# Side-chain edits in a minibinder against a DUF4334 domain-containing protein

The target, from a Pseudomonadota DUF4334 domain-containing protein: MNTKEKFEQLKSTQGLNDEVLLDFFDSLSPVTIDGALGRWQGGDFKTGHWGNDALTGMKWYGKWYRSKLDAVPLVCYDEQGRLFSNKIMKGEASLWEVAFRGKVSTTMIYDGVPIYDHLRKVDDNTLFGIMDGKSFEGQLPDIIDNGKYYFFYLERVDGFPVEFV

The 71-residue starting binder: SLAERRARAISRLTRAAELGVNDEDILQLKYSIARGVGIDVRVEIDEDGNRIVRLRYRQDGEDIEEIVRLQ

Predicted structure:
Amino acid sequence: MNTKEKFEQLKSTQGLNDEVLLDFFDSLSPVTIDGALGRWQGGDFKTGHWGNDALTGMKWYGKWYRSKLDAVPLVCYDEQGRLFSNKIMKGEASLWEVAFRGKVSTTMIYDGVPIYDHLRKVDDNTLFGIMDGKSFEGQLPDIIDNGKYYFFYLERVDGFPVEFV
Amino acid sequence: SLAERRARAISRLTRAAELGVNDEDILQLKYSIARGVGIDVRVEIDEDGNRIVRLRYRQDGEDIEEIVRLQ
């Protein structure tokens, strides 16, 4: 089974634990900053991490990586059904090569909060990610929620389904 | 369960209020978590000018309302 087929199997599997998702992440090749550029529709694995609920609550669509220093982490639907750059995490983001779990790959770093999204390549049109970061009681929720990472994926789109404002 | 995730979402807001969190973006993140579990979140100003967060949801056939007072 190739890597994309395994990814699709994981997407369709209920009750996945974080260890299975982490093993899959570790098996993936690095992605370059250039390879991460583009428009992405996002999804996540419903492990019960608070990120599942946060992104549902903000109507997250995906991400738009325009250039190294111009990364939109939270492309969300507004109340009129349009897409916009949600600045809820104190700005936007940028892309960097970061060592994580034995490989150097692209990490998206938020401008205003200590959150680091580590990316790996499933194929040219599919990325797999882990939200890492630093938490402070009463401020950001624990990024490693009860010992578990937040796991997400990005699937490339040629254009957004509605107007981006 | 949905009930447990709702309780956690409310607890996060209550704890933020206890700690005096006034960062609007951090509060909006906590509102988003609550909305993600089906809680209606309304931010209001009370008669003394203090911000309150009114949380409404339906659980087990009952309408529930909780209020968190921010500093």

The site on the target combined a helical surface (Trp50, Asp53, Ala54, Thr56, Gly57, Met58) with loops bearing hydrophobic residues (Ile88, Met89, Leu140, Pro141) and charged ones (Lys90, Glu137, Asp145). The binder met it with two helices and their connecting loop. All structures and binding effects came from computation rather than experiment. Each step was compared with the parent sequence, the best design up to that point.

## Step 1: Thr21, Trp26 and His36

With threonine in place of Val21, tryptophan in place of Ile26 and histidine in place of Gly36, the design was predicted to bind much more weakly. Loop residue 21 loosened its contact with target Gly138. On helix 2, Trp26 reached target Val113 and Phe136, and His36 pressed against target Asp53 and Thr56, which glycine had only grazed. The added bulk may have shifted the helix, but no edit was isolated, and none was kept.

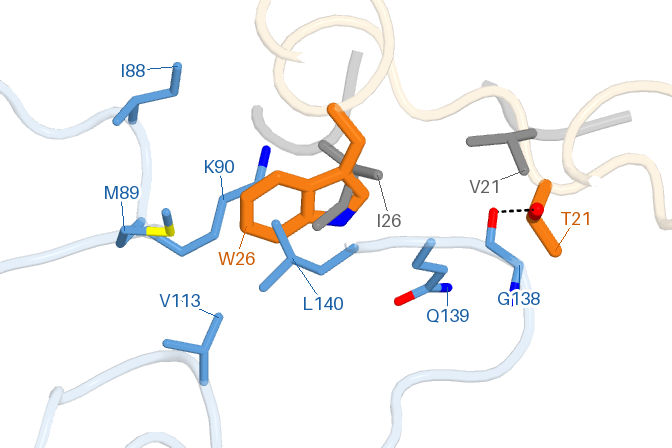
Tryptophan in place of Ile26 and threonine in place of Val21 (old side chains gray, new orange), with target Lys90, Val113 and Gly138 in blue. Each close-up shows one of several predicted models, with close polar atoms joined by dashes; the text follows the consensus of the predictions, so the two can differ.

## Step 2: Phe32

Phenylalanine in place of Ser32 left predicted binding about the same and was not retained. The ring, on helix 2, kept serine's contact with target Met58 and exchanged target Ala54 for Gly57 and Ile88, apparently an even trade.

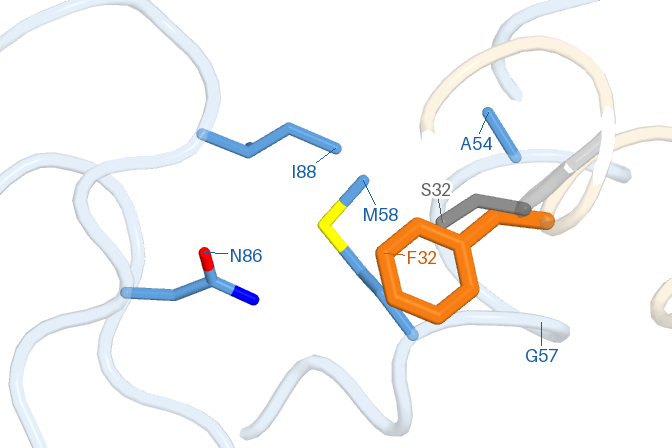
Phenylalanine in place of Ser32, with target Gly57, Met58 and Ile88.

## Step 3: Asn8

Asparagine in place of Arg8 made little difference to predicted binding, and arginine stayed. The edit removed a salt bridge from helix 1 to target Asp145, suggesting that this pair contributed little.

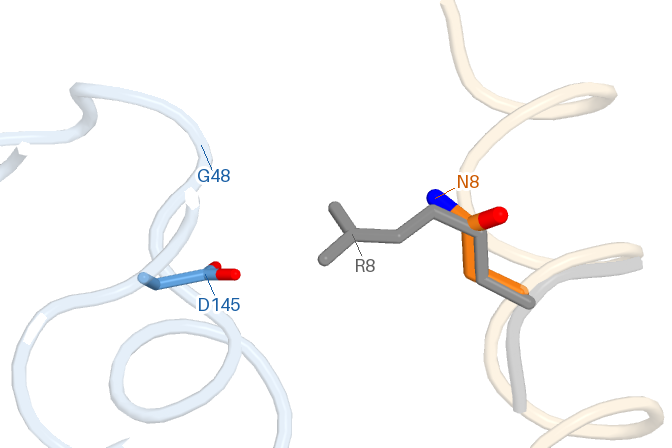
Asparagine in place of Arg8, with target Gly48 and Asp145.

## Step 4: Pro43

With proline in place of Val43, the design was predicted to bind more tightly and became the parent sequence. Neither residue, in strand 1, made steady contact with the target, so the contacts did not explain the gain.

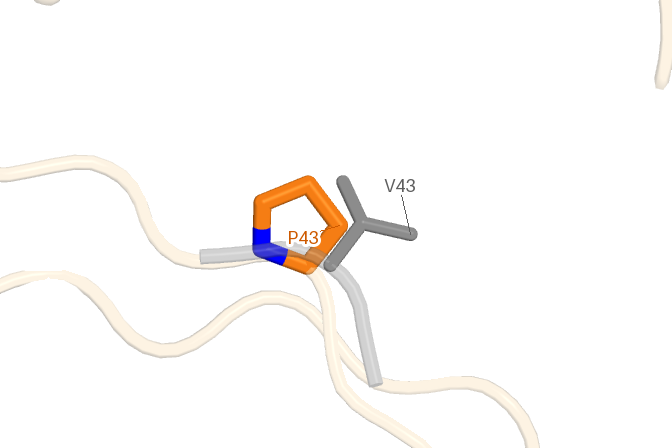
Proline in place of Val43, with no target residue near enough to draw.

## Step 5: Phe12, Val29 and Arg52

A design with phenylalanine in place of Arg12, valine in place of Leu29 and arginine in place of Ile52 was predicted to bind more tightly, and all three edits were carried forward. On helix 1, Phe12 gave up a salt bridge to target Asp145 and lay against target Trp50 and Pro141, both good partners for an aromatic ring. On helix 2, Val29 kept target Met89 but traded Trp50 and Pro141 for Ile88 and Leu140. Arg52, in strand 2, made no steady target contact. The hydrophobic surface may have been better covered, though the gain belonged to the edits together.

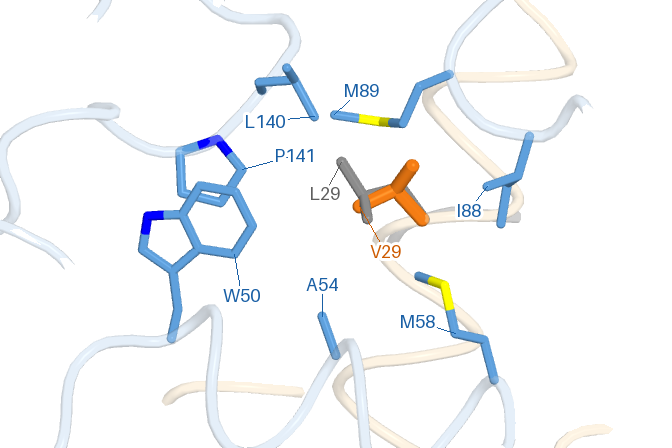
Valine in place of Leu29, with target Trp50, Ile88, Met89 and Leu140.

## Step 6: Glu5

Glutamate in place of Arg5 was predicted to weaken binding and was dropped. A salt bridge from helix 1 to target Asp53 became a close pairing of negative charges. That probably outweighed new interactions of binder Arg8 and Arg15 with target Gly48 and Glu137, respectively.

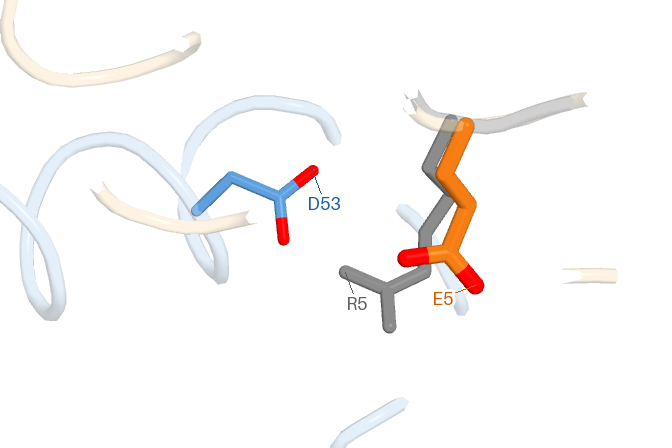
Glutamate in place of Arg5, with target Asp53.

## Step 7: Met33

With methionine in place of Ile33, the design was predicted to bind much more weakly and was set aside. Methionine kept this helix 2 position against target Trp50 and Ala54 and added Pro141, so lost contacts were no explanation. The stiffer, branched isoleucine may have fitted better.

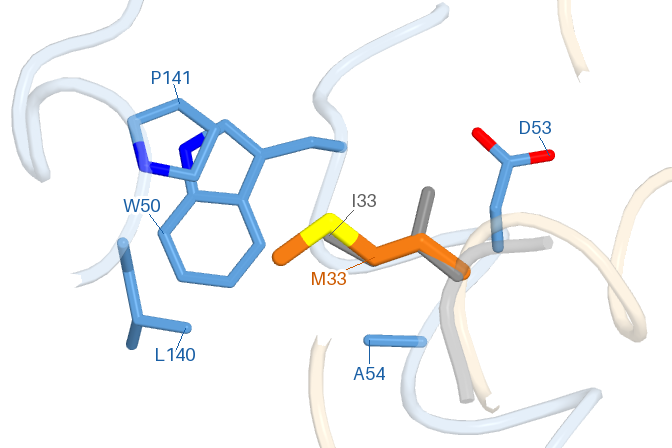
Methionine in place of Ile33, with target Trp50, Ala54 and Pro141.

## Step 8: Met29

Methionine in place of Val29 gave much the same predicted binding, so valine remained. The longer chain kept target Ile88, Met89 and Leu140 and also reached Met58. There seemed to be room for it, but no reward.

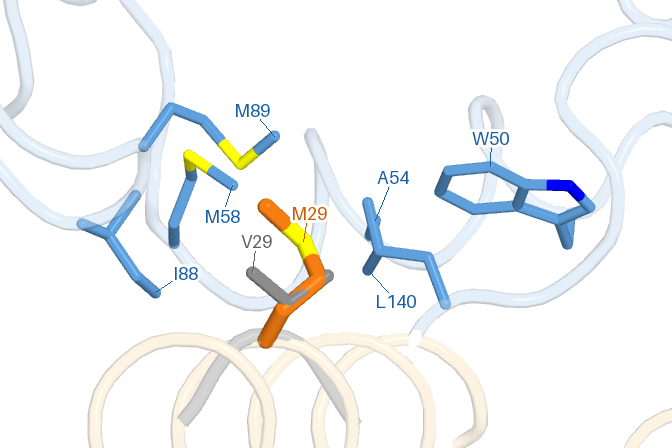
Methionine in place of Val29, with target Met58, Ile88, Met89 and Leu140.

## Step 9: Leu21

The design with leucine in place of Val21 was predicted to bind about as tightly as the parent sequence and was not adopted. Both loop residues only skimmed target Gln139, and leucine also brushed Gly138, probably burying little extra surface.

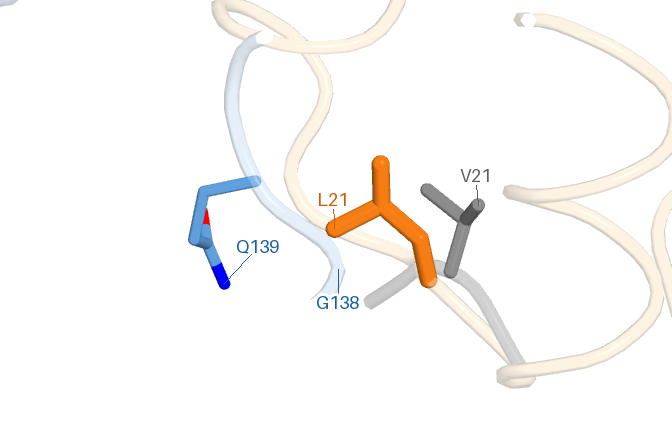
Leucine in place of Val21, with target Gly138 and Gln139.

## Step 10: Val26, Phe28 and Phe33

Valine in place of Ile26, with phenylalanine in place of both Gln28 and Ile33, was predicted to weaken binding, and these helix 2 edits were discarded. The shorter Val26 lost target Phe136, Phe28 added target Met58, and Phe33 extended to target Asp53. Binder Val29 moved from target Ile88 to Trp50, hinting at disturbed packing, though no single edit could be blamed.

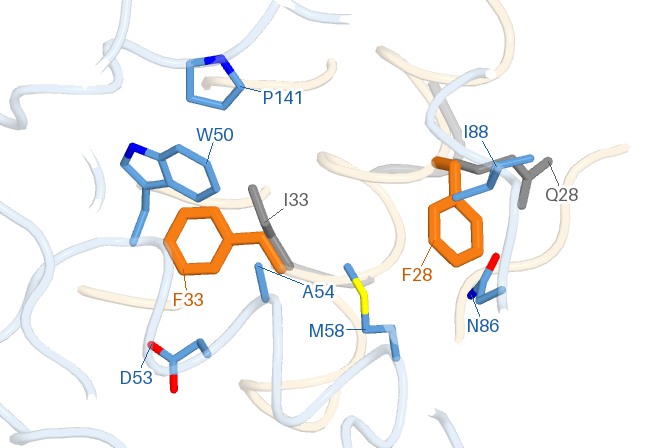
Phenylalanine in place of Ile33 and Gln28, with target Trp50, Asp53, Met58 and Ile88.

## Step 11: Lys37

With lysine in place of Val37, the design was predicted to bind much more weakly and was rejected. Valine, on helix 2, had rested against target Asp53, and lysine added a salt bridge to it. However, binder Arg5 lost its own bridge to that aspartate, and binder Phe12 left target Trp50. The new charge apparently competed with an existing one.

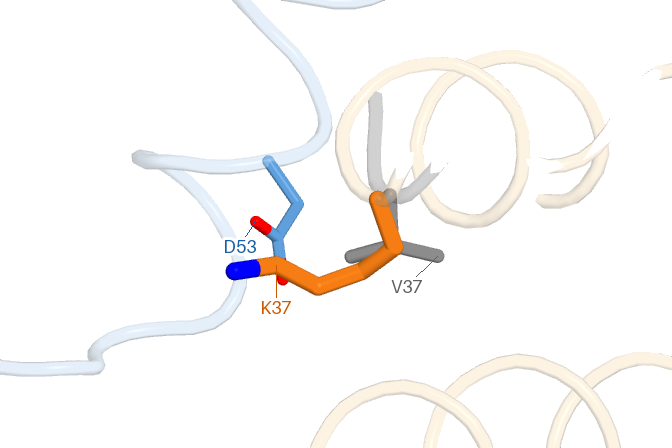
Lysine in place of Val37, with target Asp53.

## Step 12: Ile19, Glu32 and Leu35

Isoleucine in place of Leu19, glutamate in place of Ser32 and leucine in place of Arg35 gave far weaker predicted binding and were not kept. The variant could not be placed reliably on the target. In the parent sequence, Leu19 (helix 1) and Arg35 (helix 2) had only brushed the site, whereas Ser32 lay against target Ala54, Gly57 and Met58. A charge on that nonpolar patch was one possible cause.

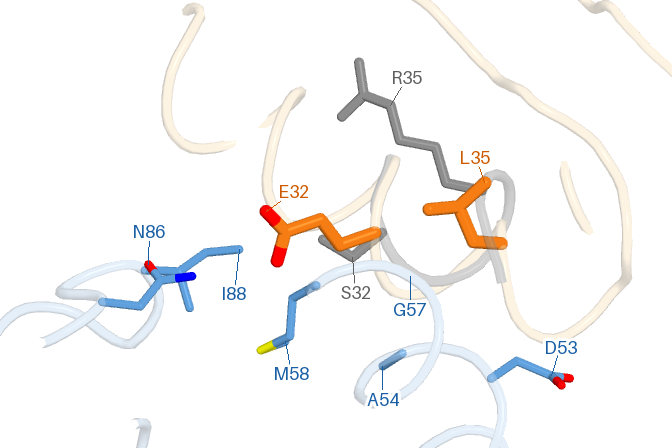
Glutamate in place of Ser32 and leucine in place of Arg35, overlaid on the parent's pose, with target Ala54, Gly57 and Met58.

## Step 13: Arg37

The design with arginine in place of Val37 was predicted to bind far more weakly, so valine stayed. Like lysine, arginine paired with target Asp53 while binder Arg5 lost its bridge, again suggesting competition for the carboxylate.

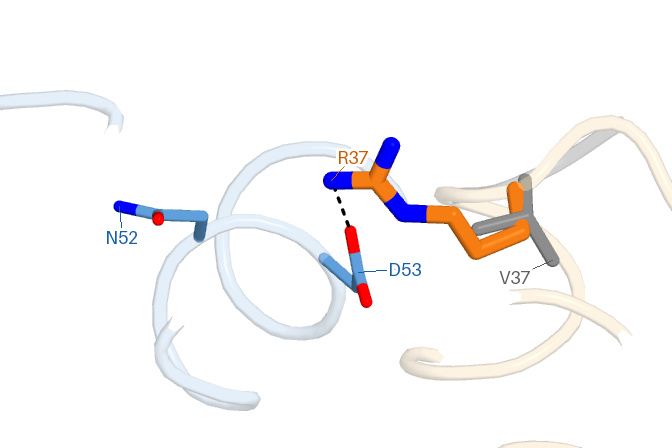
Arginine in place of Val37, with target Asn52 and Asp53.

## Step 14: Asp47

Aspartate in place of Glu47 left predicted binding essentially unchanged and was not adopted. The edit preserved the charge of a loop position that had no steady target contact in either form.

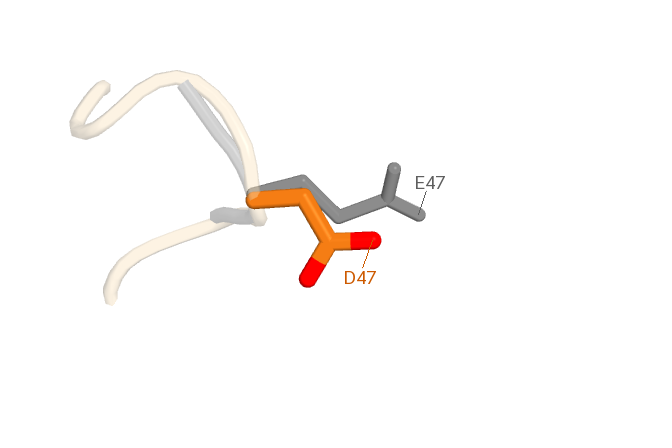
Aspartate in place of Glu47, with no target residue near enough to draw.

## Step 15: Asn5, Leu8 and Leu36

With asparagine in place of Arg5 and leucine in place of both Arg8 and Gly36, the design was predicted to bind much more weakly and was dropped. No dependable bound arrangement emerged. The edits removed the arginines that had paired with target Asp53 and Asp145 and added bulk close to the target's helical surface. Since Arg8 had been dispensable in step 3, the other edits were likelier causes.

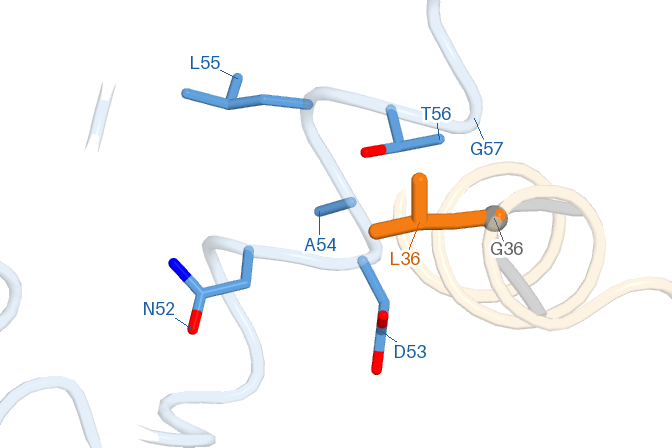
Leucine in place of Gly36, overlaid on the parent's pose, with target Asp53, Thr56 and Gly57.

## Step 16: Leu30

With leucine in place of Lys30, the design was predicted to bind more tightly and became the parent sequence. This helix 2 position exchanged a hydrogen bond to the backbone of target Gln139 for packing against target Pro141. Binder Val21 also settled against target Gln139, and binder Asp25 formed a salt bridge with target Lys90. Covering the proline ring was probably worth more than a hydrogen bond from a flexible lysine.

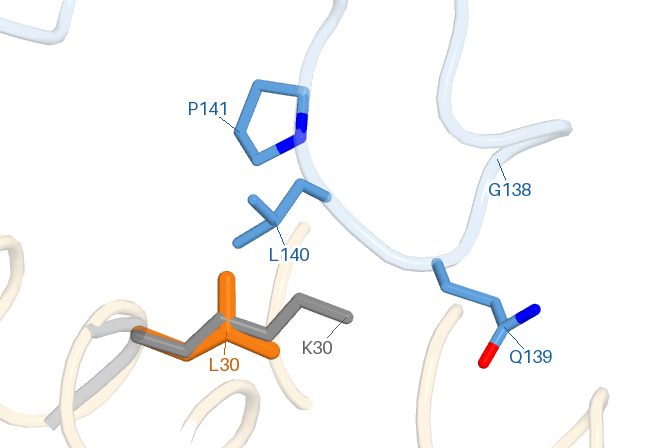
Leucine in place of Lys30, with target Gln139 and Pro141.

## Step 17: Ser23, Phe29 and Ile30

Serine in place of Asp23, phenylalanine in place of Val29 and isoleucine in place of Leu30 were predicted to weaken binding greatly and were discarded. Loop residue 23 and binder Asp25 both lost their salt bridges to target Lys90, and Ile30 lost target Pro141. Phe29 spread onto target Trp50, Ala54, Met58 and Met89, which may have crowded the interface or simply failed to compensate.

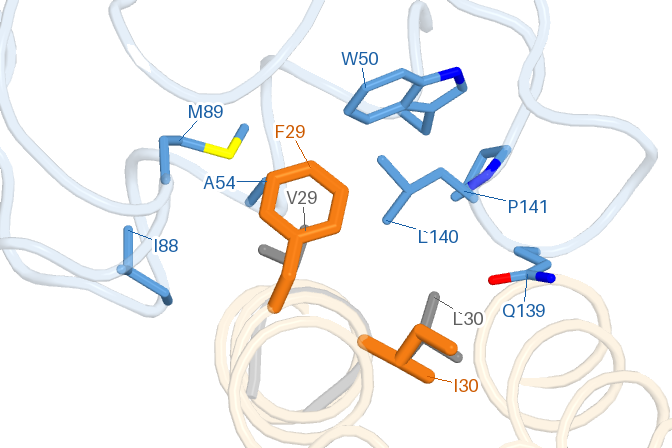
Phenylalanine in place of Val29 and isoleucine in place of Leu30, with target Trp50, Met89 and Pro141.

## Step 18: Thr8, Glu23 and Leu28

A design with threonine in place of Arg8, glutamate in place of Asp23 and leucine in place of Gln28 was predicted to bind much more weakly and was not retained. Thr8 lost the bridge to target Asp145, and Glu23, despite keeping its charge, lost the bridge to target Lys90. Leu28 lay against target Ile88, as glutamine had. The acid's length may have mattered, but that edit was not tested alone.

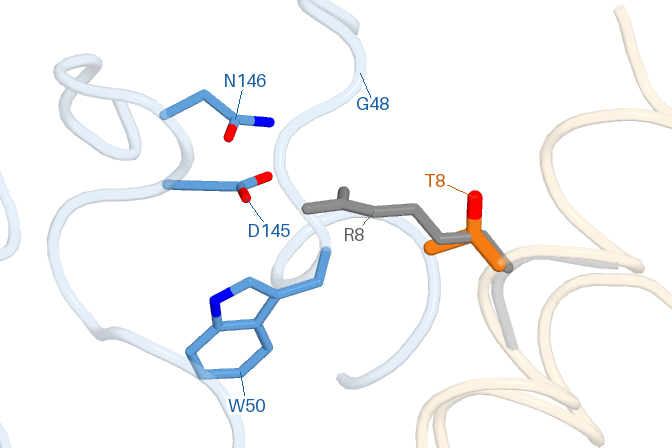
Threonine in place of Arg8, with target Trp50 and Asp145.

## Step 19: Lys36

Lysine in place of Gly36 gave much weaker predicted binding, and glycine remained. Lysine pressed against target Asp53 and Thr56, while binder Gln28 lost target Ile88 and binder Ser32 lost target Ala54 and Met58. A large side chain here probably propped helix 2 away from the site, consistent with the variants containing His36 and Leu36.

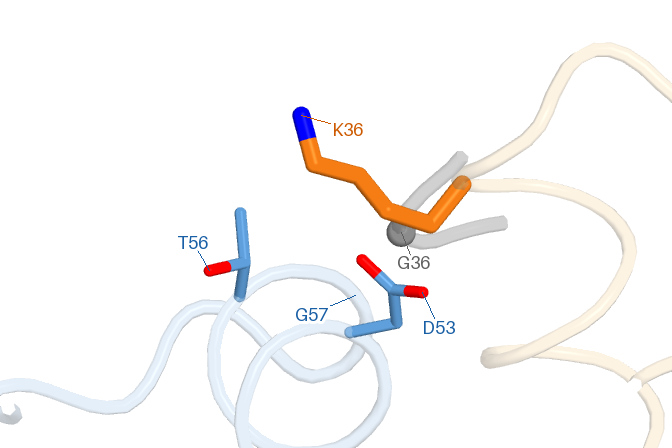
Lysine in place of Gly36, with target Asp53, Thr56 and Gly57.

## Final design

The best design was the one from step 16: SLAERRARAISFLTRAAELGVNDEDILQVLYSIARGVGIDVRPEIDEDGNRRVRLRYRQDGEDIEEIVRLQ

It carried Phe12, Val29, Leu30, Pro43 and Arg52, had a confidently modelled interface, and was predicted to bind much more tightly than the starting binder.

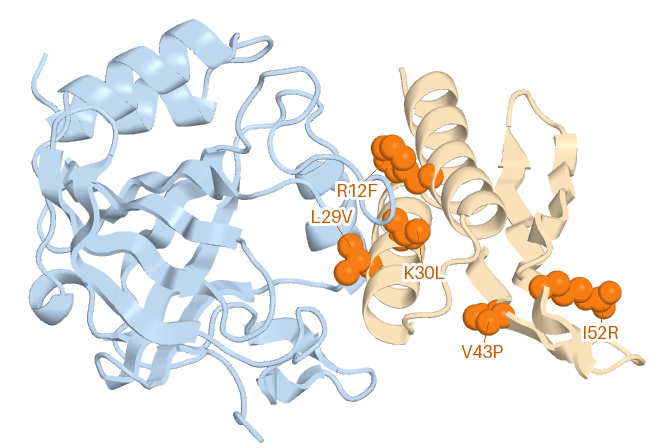
The final complex, with the target pale blue, the binder pale orange and side chains that differ from the start as orange spheres.

## What the predictions favored

The predictions favored an aliphatic face on binder helix 2: Ile33 against target Trp50 and Ala54, Leu30 against target Pro141, and Ile26 and Val29 against target Leu140, with methionine equally acceptable at 29. An aromatic Phe12 adjoined this face, though it was never tested alone. Pro43 helped without steady target contact.

Around this core they favored a positive Arg5 opposite target Asp53, an uncharged Val37 nearby, and glycine at 36. Combined edits suggested keeping Asp23 and Asp25 paired with target Lys90. Binder positions 8, 21 and 32 were more forgiving, accepting asparagine, leucine and phenylalanine, respectively.

The edits to avoid were an acid at 5, methionine at 33, bulk at 36, a positive charge at 37 and, less certainly, an acid at 32. Added contacts often brought no predicted gain, especially when they displaced existing ones.